User: What surface of the Eubacteriales plasmid maintenance system killer protein does this antibody Fv cover?

Target: MTIIYDSTHMKKLCKDKKYALKAMDLIVYKKLSAIINFIENADSLLDIKNYPSFHFHDLDDEYKDQWAIYVGRTGYRIHIIPQDSNNKLIKKGDVTPYIKNIKIILIKEVSNHYDKQC

Starting Fv: VH: QVQLVQSGAEVKKPGASVKVSCKASGYTLTDYYINWVRQAPGQGLEWMGWIDPNDGITNYAQKVQGRVTMTADTSTSTAYMDLRSLRSDDTAVYYCARHDFDREYGPNIGMAVWGQGTTVTVSS VL: DIVMTQTPLSLSVTPGQPASISCKSSQSLENVVGLDELYWYLQKPGQPPQLLIYEASFRASGVPDRFSGSGSGTDFTLKISRVEAEDVGIYYCMQSLQPPYTFGQGTKVEIK

Folding the sequences together gives this model.
Amino acid sequence: MTIIYDSTHMKKLCKDKKYALKAMDLIVYKKLSAIINFIENADSLLDIKNYPSFHFHDLDDEYKDQWAIYVGRTGYRIHIIPQDSNNKLIKKGDVTPYIKNIKIILIKEVSNHYDKQC
Amino acid sequence: QVQLVQSGAEVKKPGASVKVSCKASGYTLTDYYINWVRQAPGQGLEWMGWIDPNDGITNYAQKVQGRVTMTADTSTSTAYMDLRSLRSDDTAVYYCARHDFDREYGPNIGMAVWGQGTTVTVSS
Amino acid sequence: DIVMTQTPLSLSVTPGQPASISCKSSQSLENVVGLDELYWYLQKPGQPPQLLIYEASFRASGVPDRFSGSGSGTDFTLKISRVEAEDVGIYYCMQSLQPPYTFGQGTKVEIK
């Protein structure tokens, strides 16, 4: 799949070890990096939903139309927004019928359970 | 207080269909996946598939692919498993099971809450 | 599909003695973040299965500490430090690394 990052900051958190270690410990970074690699090698968003340890699910309220991927046993979550082939953000109701065909995601934030955004 | 209560035993002939219900109480059905697992007499456990009641997306075991439909009715807090074109080797106890996750740190806890089971007998 | 193989298939134990059950998978159960997606269930006579151990080594809520899980990758063990009469039943290992989820054949534990 193709990953688009919402900011240079977000891209560095996911891809630059030295930068990421200012905001998270090494164990969290290694797990985050492994999940990013999994997503890059996945065929579609369905592969993410089928991977049980991700606990892939939609969010509500201030995170409407965002989805979470759990970073196992860290309290961290990756918030994503699926995109279509024209880089248009996909609303929650449009994800389900097309989940096998969604090849692009936007990484919106990486945050822990305690509401602290990295 | 968290419970899954299944429909009663069924006796069917080969070629018929069966629809087993699984009523959830004590929690919000759409928060967790429901697995379906069956057990033939004197045999081990066989996973049939899961449904996410939140969006209706399913994953079926290949052995039952094409014969099974799993659904969820959020208004009645009930999941269903419909198995068609029944054969004698579909004789089993059918279980629904809620798939639990640690919502704080994200461990995959697995099938922590089970229904009581529904016996389906397929005989001519 | 991931094949799960349990040994022994039957175990007869004197009350108060330890028991050990082996489960081997046809491939590593380690997920992308380093957690083993291996589960242990007990099915007591006439009951649905009940979860004992999740992610190889963590006890489910309400499970006595005489139950412990260990192992990683492809080799896993369930230990009962002191078998009690209520521990009689069939023990299953299961993987949920990826669908289809698969169970071992079961190990019947009896009191002699």

Reply: It covers a largely hydrophobic patch around F38, Y51 and F54, a charged area around K49 and D58, and the loop bearing R73. Antibody residues are marked VH or VL, unmarked ones are the target's, and each chain is numbered sequentially. All structures and binding effects are computed, with none measured.

User: What does VH E104Y/P107S do?

Reply: VH E104 only grazes the target near Y114, and VH P107 rests against R73. The mutant is predicted to bind more tightly and becomes the current lead. The tyrosine packs against Y114 and the serine hydrogen-bonds to R73. Either may outweigh the lost salt bridge between VL E55 and R73.

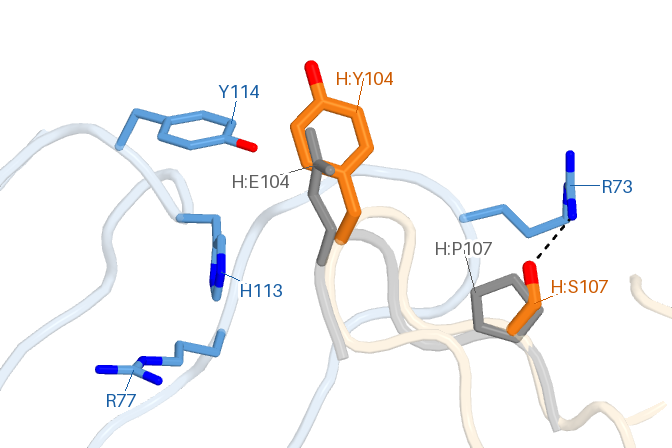
VH E104Y/P107S near R73 and Y114, with old side chains gray, new ones orange and target residues blue. Here and below, any dashes link polar atoms that lie close in one sampled model; the text follows the consensus of the predictions, so the two can differ.

User: And VH D52Q/D55Y?

Reply: Both aspartates form salt bridges with K49. Predicted affinity is lower. The glutamine bonds to the F56 backbone and the tyrosine meets D58, W67 and K92, probably too little compensation for leaving K49 without either acidic partner.

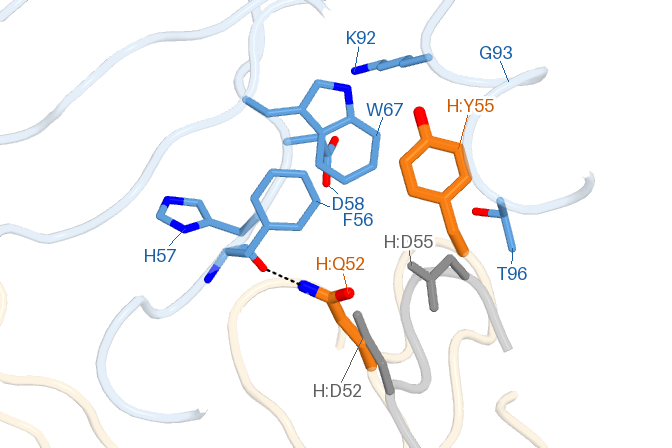
VH D52Q/D55Y near F56, D58, W67 and K92.

User: What about VH S107D with VL L97Y?

Reply: The serine hydrogen-bonds to R73, while the leucine skims Y51 and P52. This is expected to be a weaker binder. R73 gains salt bridges to the aspartate and VL E55, and the tyrosine stays peripheral, so the contacts do not explain the decline.

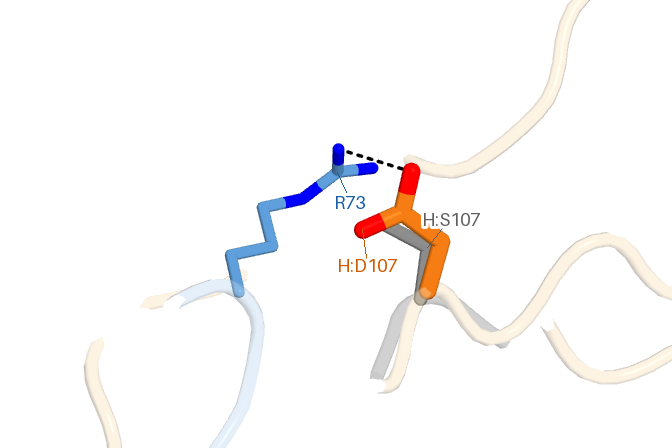
VH S107D beside R73.

User: How does VH Y104I/N108W fare?

Reply: VH Y104 lies against Y114, and VH N108 brushes P52 and S53. By the model, binding is less likely. Isoleucine still meets Y114 and tryptophan reaches P52. Y114 may prefer an aromatic partner, or the tryptophan may be too bulky.

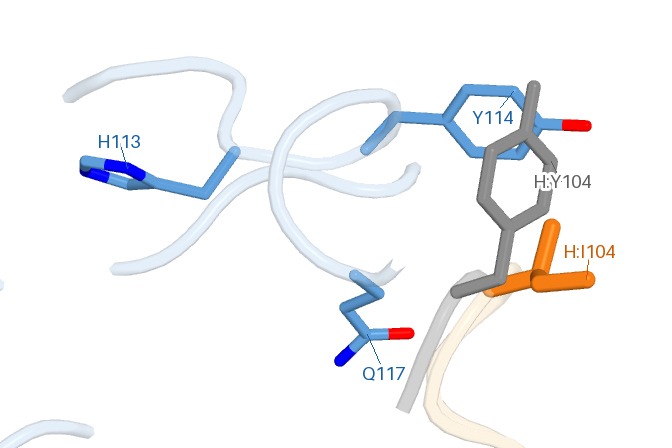
VH Y104I near H113 and Y114.

User: What happens with VL N31L/Y101M?

Reply: VL N31 touches Y51 and hydrogen-bonds to S53, and VL Y101 covers P52. Predicted affinity is about unchanged, so the current lead stays. Leucine contacts Y51, S53 and F54, methionine hardly reaches P52, and VL V32 loses its backbone bond to Y51. New packing by VH W50 and VH N108 may compensate.

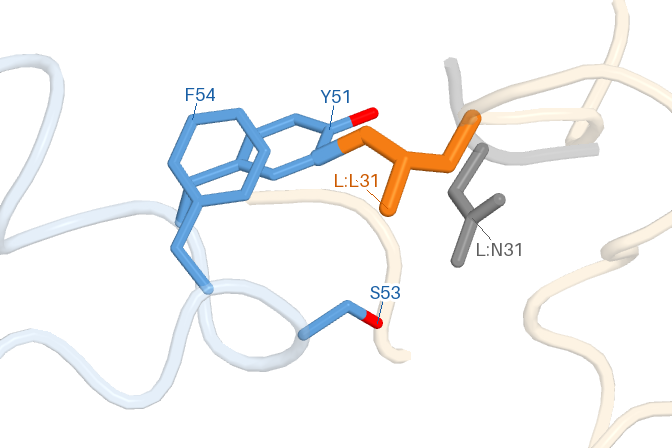
VL N31L near Y51, S53 and F54.

User: And VL L35Q/L97V?

Reply: VL L35 sits against G72 and R73, while VL L97 is marginal. Binding is predicted to be similar, and neither mutation is kept. Glutamine still touches R73, and valine remains marginal. R73 trades its bond to VH S107 for a salt bridge with VL E55, perhaps an even exchange.

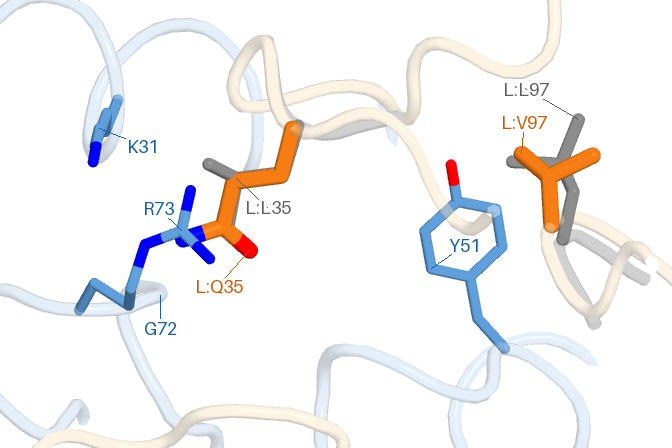
VL L35Q/L97V near Y51, G72 and R73.

User: What does VL N31L/V32N do?

Reply: VL N31 bonds to S53, while VL V32 nestles among F38, Y51 and F54, its backbone bonded to Y51. Predicted affinity is far lower. Leucine takes over the aromatic patch, and the new asparagine lies against I35. Since that leucine is tolerated in another pairing, replacing the hydrophobic valine with a polar residue is the likelier cause.

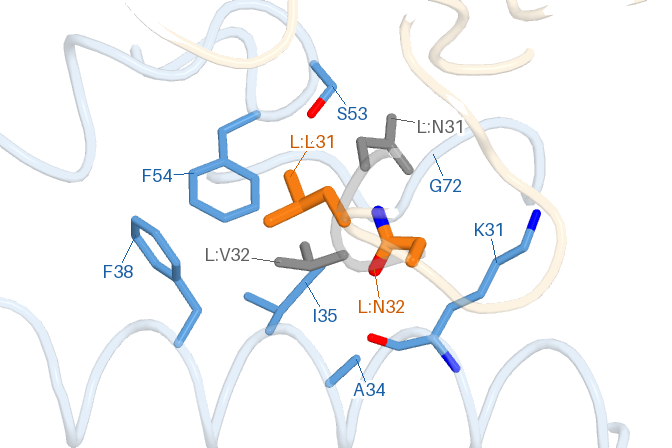
VL N31L/V32N near I35, F38 and F54.

User: How about VH N54S/R103E?

Reply: VH N54 hydrogen-bonds to D58, and VH R103 only skirts H55, H57, Y70 and H113. This variant is expected to be a stronger binder and becomes the current lead. Serine makes no lasting contact, but the glutamate's backbone bonds to R77, and VH Y105 gains a backbone bond to G75. Removing a positive charge near R77 may help the loop settle.

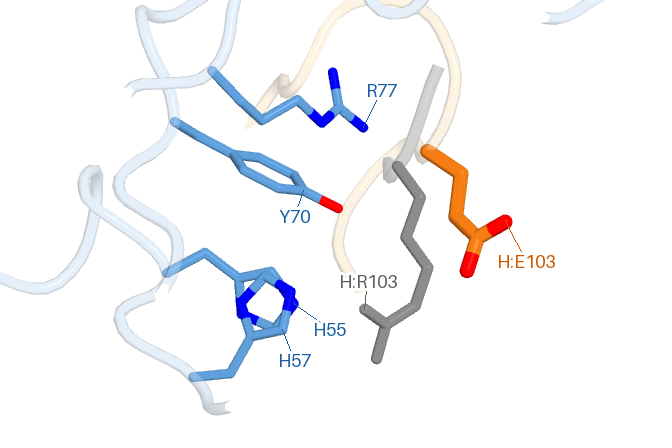
VH R103E near H55, Y70 and R77.

User: And VH N108L with VL E37W?

Reply: Both original residues graze S53, and the asparagine also brushes P52. The pair is predicted to bind much more weakly. Leucine packs against P52 and tryptophan against S53, but the backbone bonds to R77 and G75 disappear. Added bulk may displace the VH CDR3 loop.

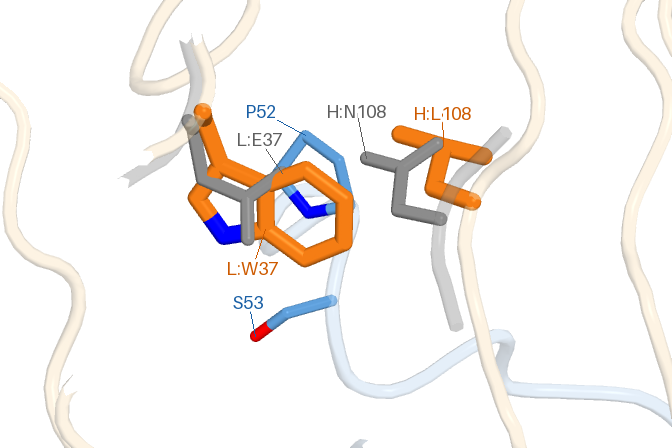
VH N108L and VL E37W near P52 and S53.

User: What comes of VL N31H/L97A?

Reply: VL N31 contacts Y51 and S53, whereas VL L97 scarcely reaches the target. The model makes binding far less likely. Histidine keeps the S53 bond and adds F54, and alanine stays peripheral. Hydrogen bonds from VL V32 to Y51 and VH S107 to R73 vanish, which may explain part of the drop.

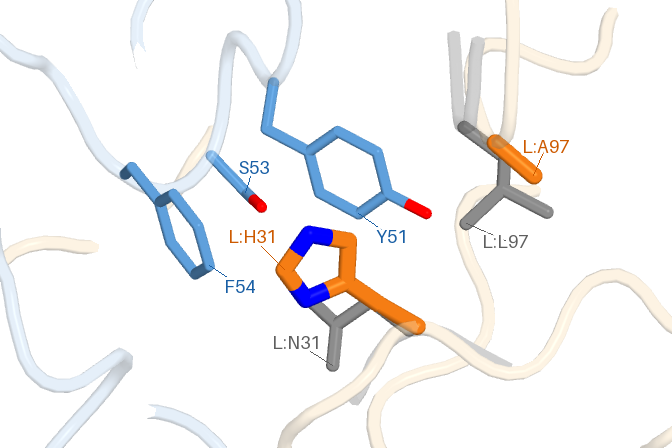
VL N31H/L97A near Y51, S53 and F54.

User: What about VH Y105T with VL P99G?

Reply: VH Y105 pairs backbone to backbone with R73, T74 and G75, and the proline skims N50 and P52. Predicted affinity holds level, leaving the current lead in place. Glycine has no stable contact, while threonine preserves the pairing, which evidently needs no aromatic ring.

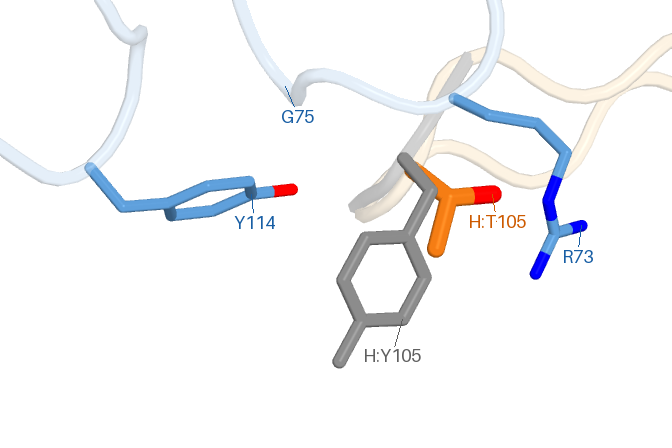
VH Y105T near R73, G75 and Y114.

User: And VL N31Y/V33Q?

Reply: VL N31 bonds to S53, and VL V33 leans on K31 and I35. Weaker binding is predicted. Tyrosine bonds to the Y70 backbone, but glutamine makes little contact, and VL V32 loses F38 and Y51. The loop probably sits less snugly on the hydrophobic patch.

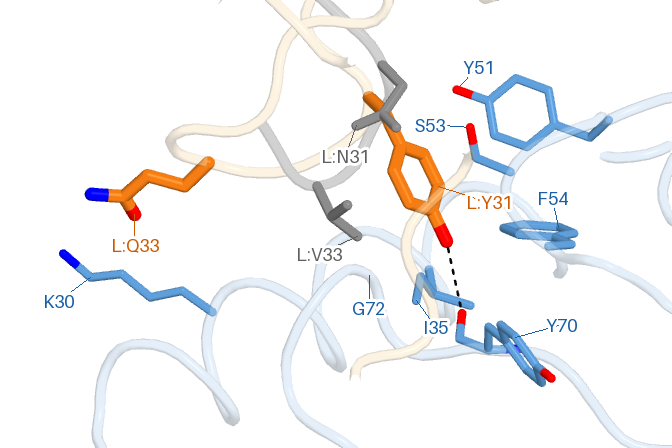
VL N31Y/V33Q near I35, Y51 and Y70.

User: How does VL N31Y/F58Q compare?

Reply: It replaces the same asparagine, plus a phenylalanine lying against R73. This is expected to be a much weaker binder than the current lead. Tyrosine again reaches Y70 and glutamine still meets R73, but VL V32 loses F38 and its Y51 bond, and VH S107 loses its R73 bond. Disturbing both regions may compound the cost.

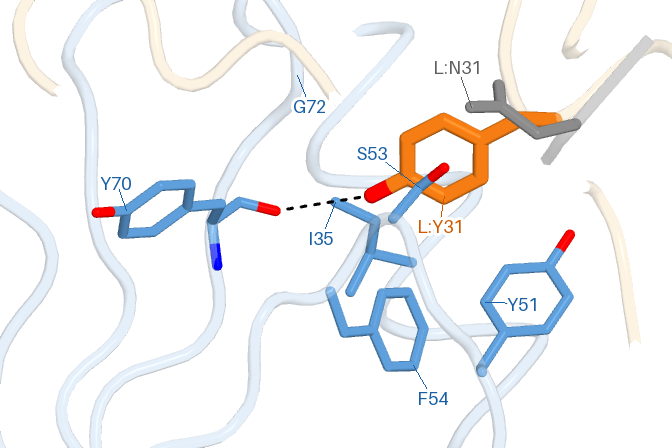
VL N31Y near Y51, F54 and Y70.

User: What does VH E103Q with VL S96F do?

Reply: The glutamate's backbone bonds to R77, and the serine grazes P52. Predicted affinity hardly moves, and neither mutation is retained. Glutamine keeps that bond and phenylalanine adds little contact, suggesting that VH position 103 needs no negative charge.

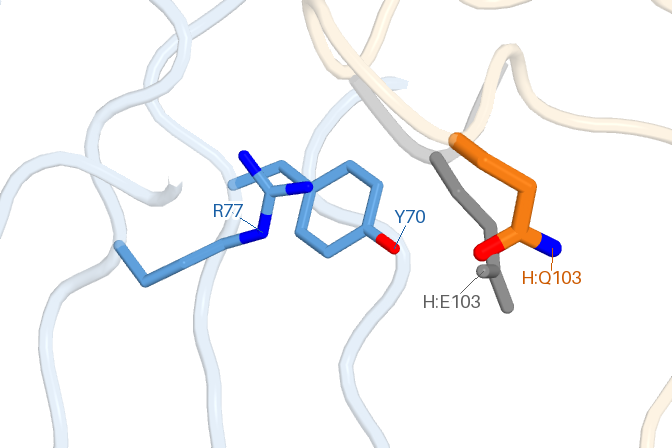
VH E103Q near Y70 and R77.

User: And VH D55T with VL S96N?

Reply: VH D55 forms a salt bridge with K49 and touches T96, while VL S96 brushes P52. Tighter binding is predicted, making this the current lead. Threonine packs against W67 and bonds through its backbone to T96, and asparagine settles against P52. VH D52 keeps its K49 salt bridge while VH Y33 and VH W50 close in on that lysine, plausibly offsetting the lost charge.

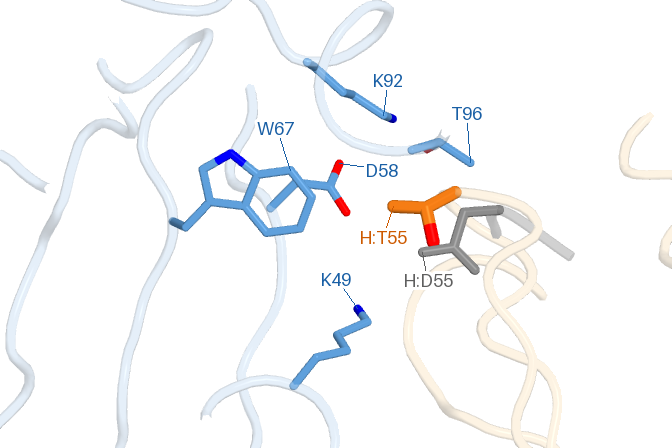
VH D55T near K49, W67 and T96.

User: Which design is best overall, and what does this target want?

Reply: The best carries VH N54S/D55T/R103E/E104Y/P107S and VL S96N. Its interface is modeled with confidence, and its predicted affinity is far higher than at the start, although no trial isolates a single mutation.

Final Fv: VH: QVQLVQSGAEVKKPGASVKVSCKASGYTLTDYYINWVRQAPGQGLEWMGWIDPSTGITNYAQKVQGRVTMTADTSTSTAYMDLRSLRSDDTAVYYCARHDFDEYYGSNIGMAVWGQGTTVTVSS VL: DIVMTQTPLSLSVTPGQPASISCKSSQSLENVVGLDELYWYLQKPGQPPQLLIYEASFRASGVPDRFSGSGSGTDFTLKISRVEAEDVGIYYCMQNLQPPYTFGQGTKVEIK

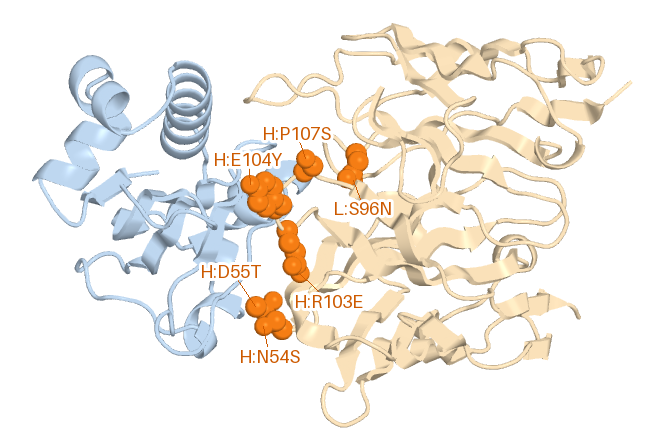
The final complex, with the target pale blue, the binder pale orange and mutated side chains as orange spheres.

The predictions favor small hydrophobic side chains at VL 32 and 33 against the helical patch, with asparagine beside them at VL 31. Around K49, they favor an acid at VH 52, aromatics at VH 33 and 50, and a compact threonine at VH 55. Near the R73 loop, they favor glutamate or glutamine at VH 103, tyrosine at VH 104, backbone pairing at VH 105 and serine at VH 107. They disfavor combinations that remove both K49 salt bridges, make VL 32 polar, put rings at VL 31, or add bulk at VH 108 and VL 37.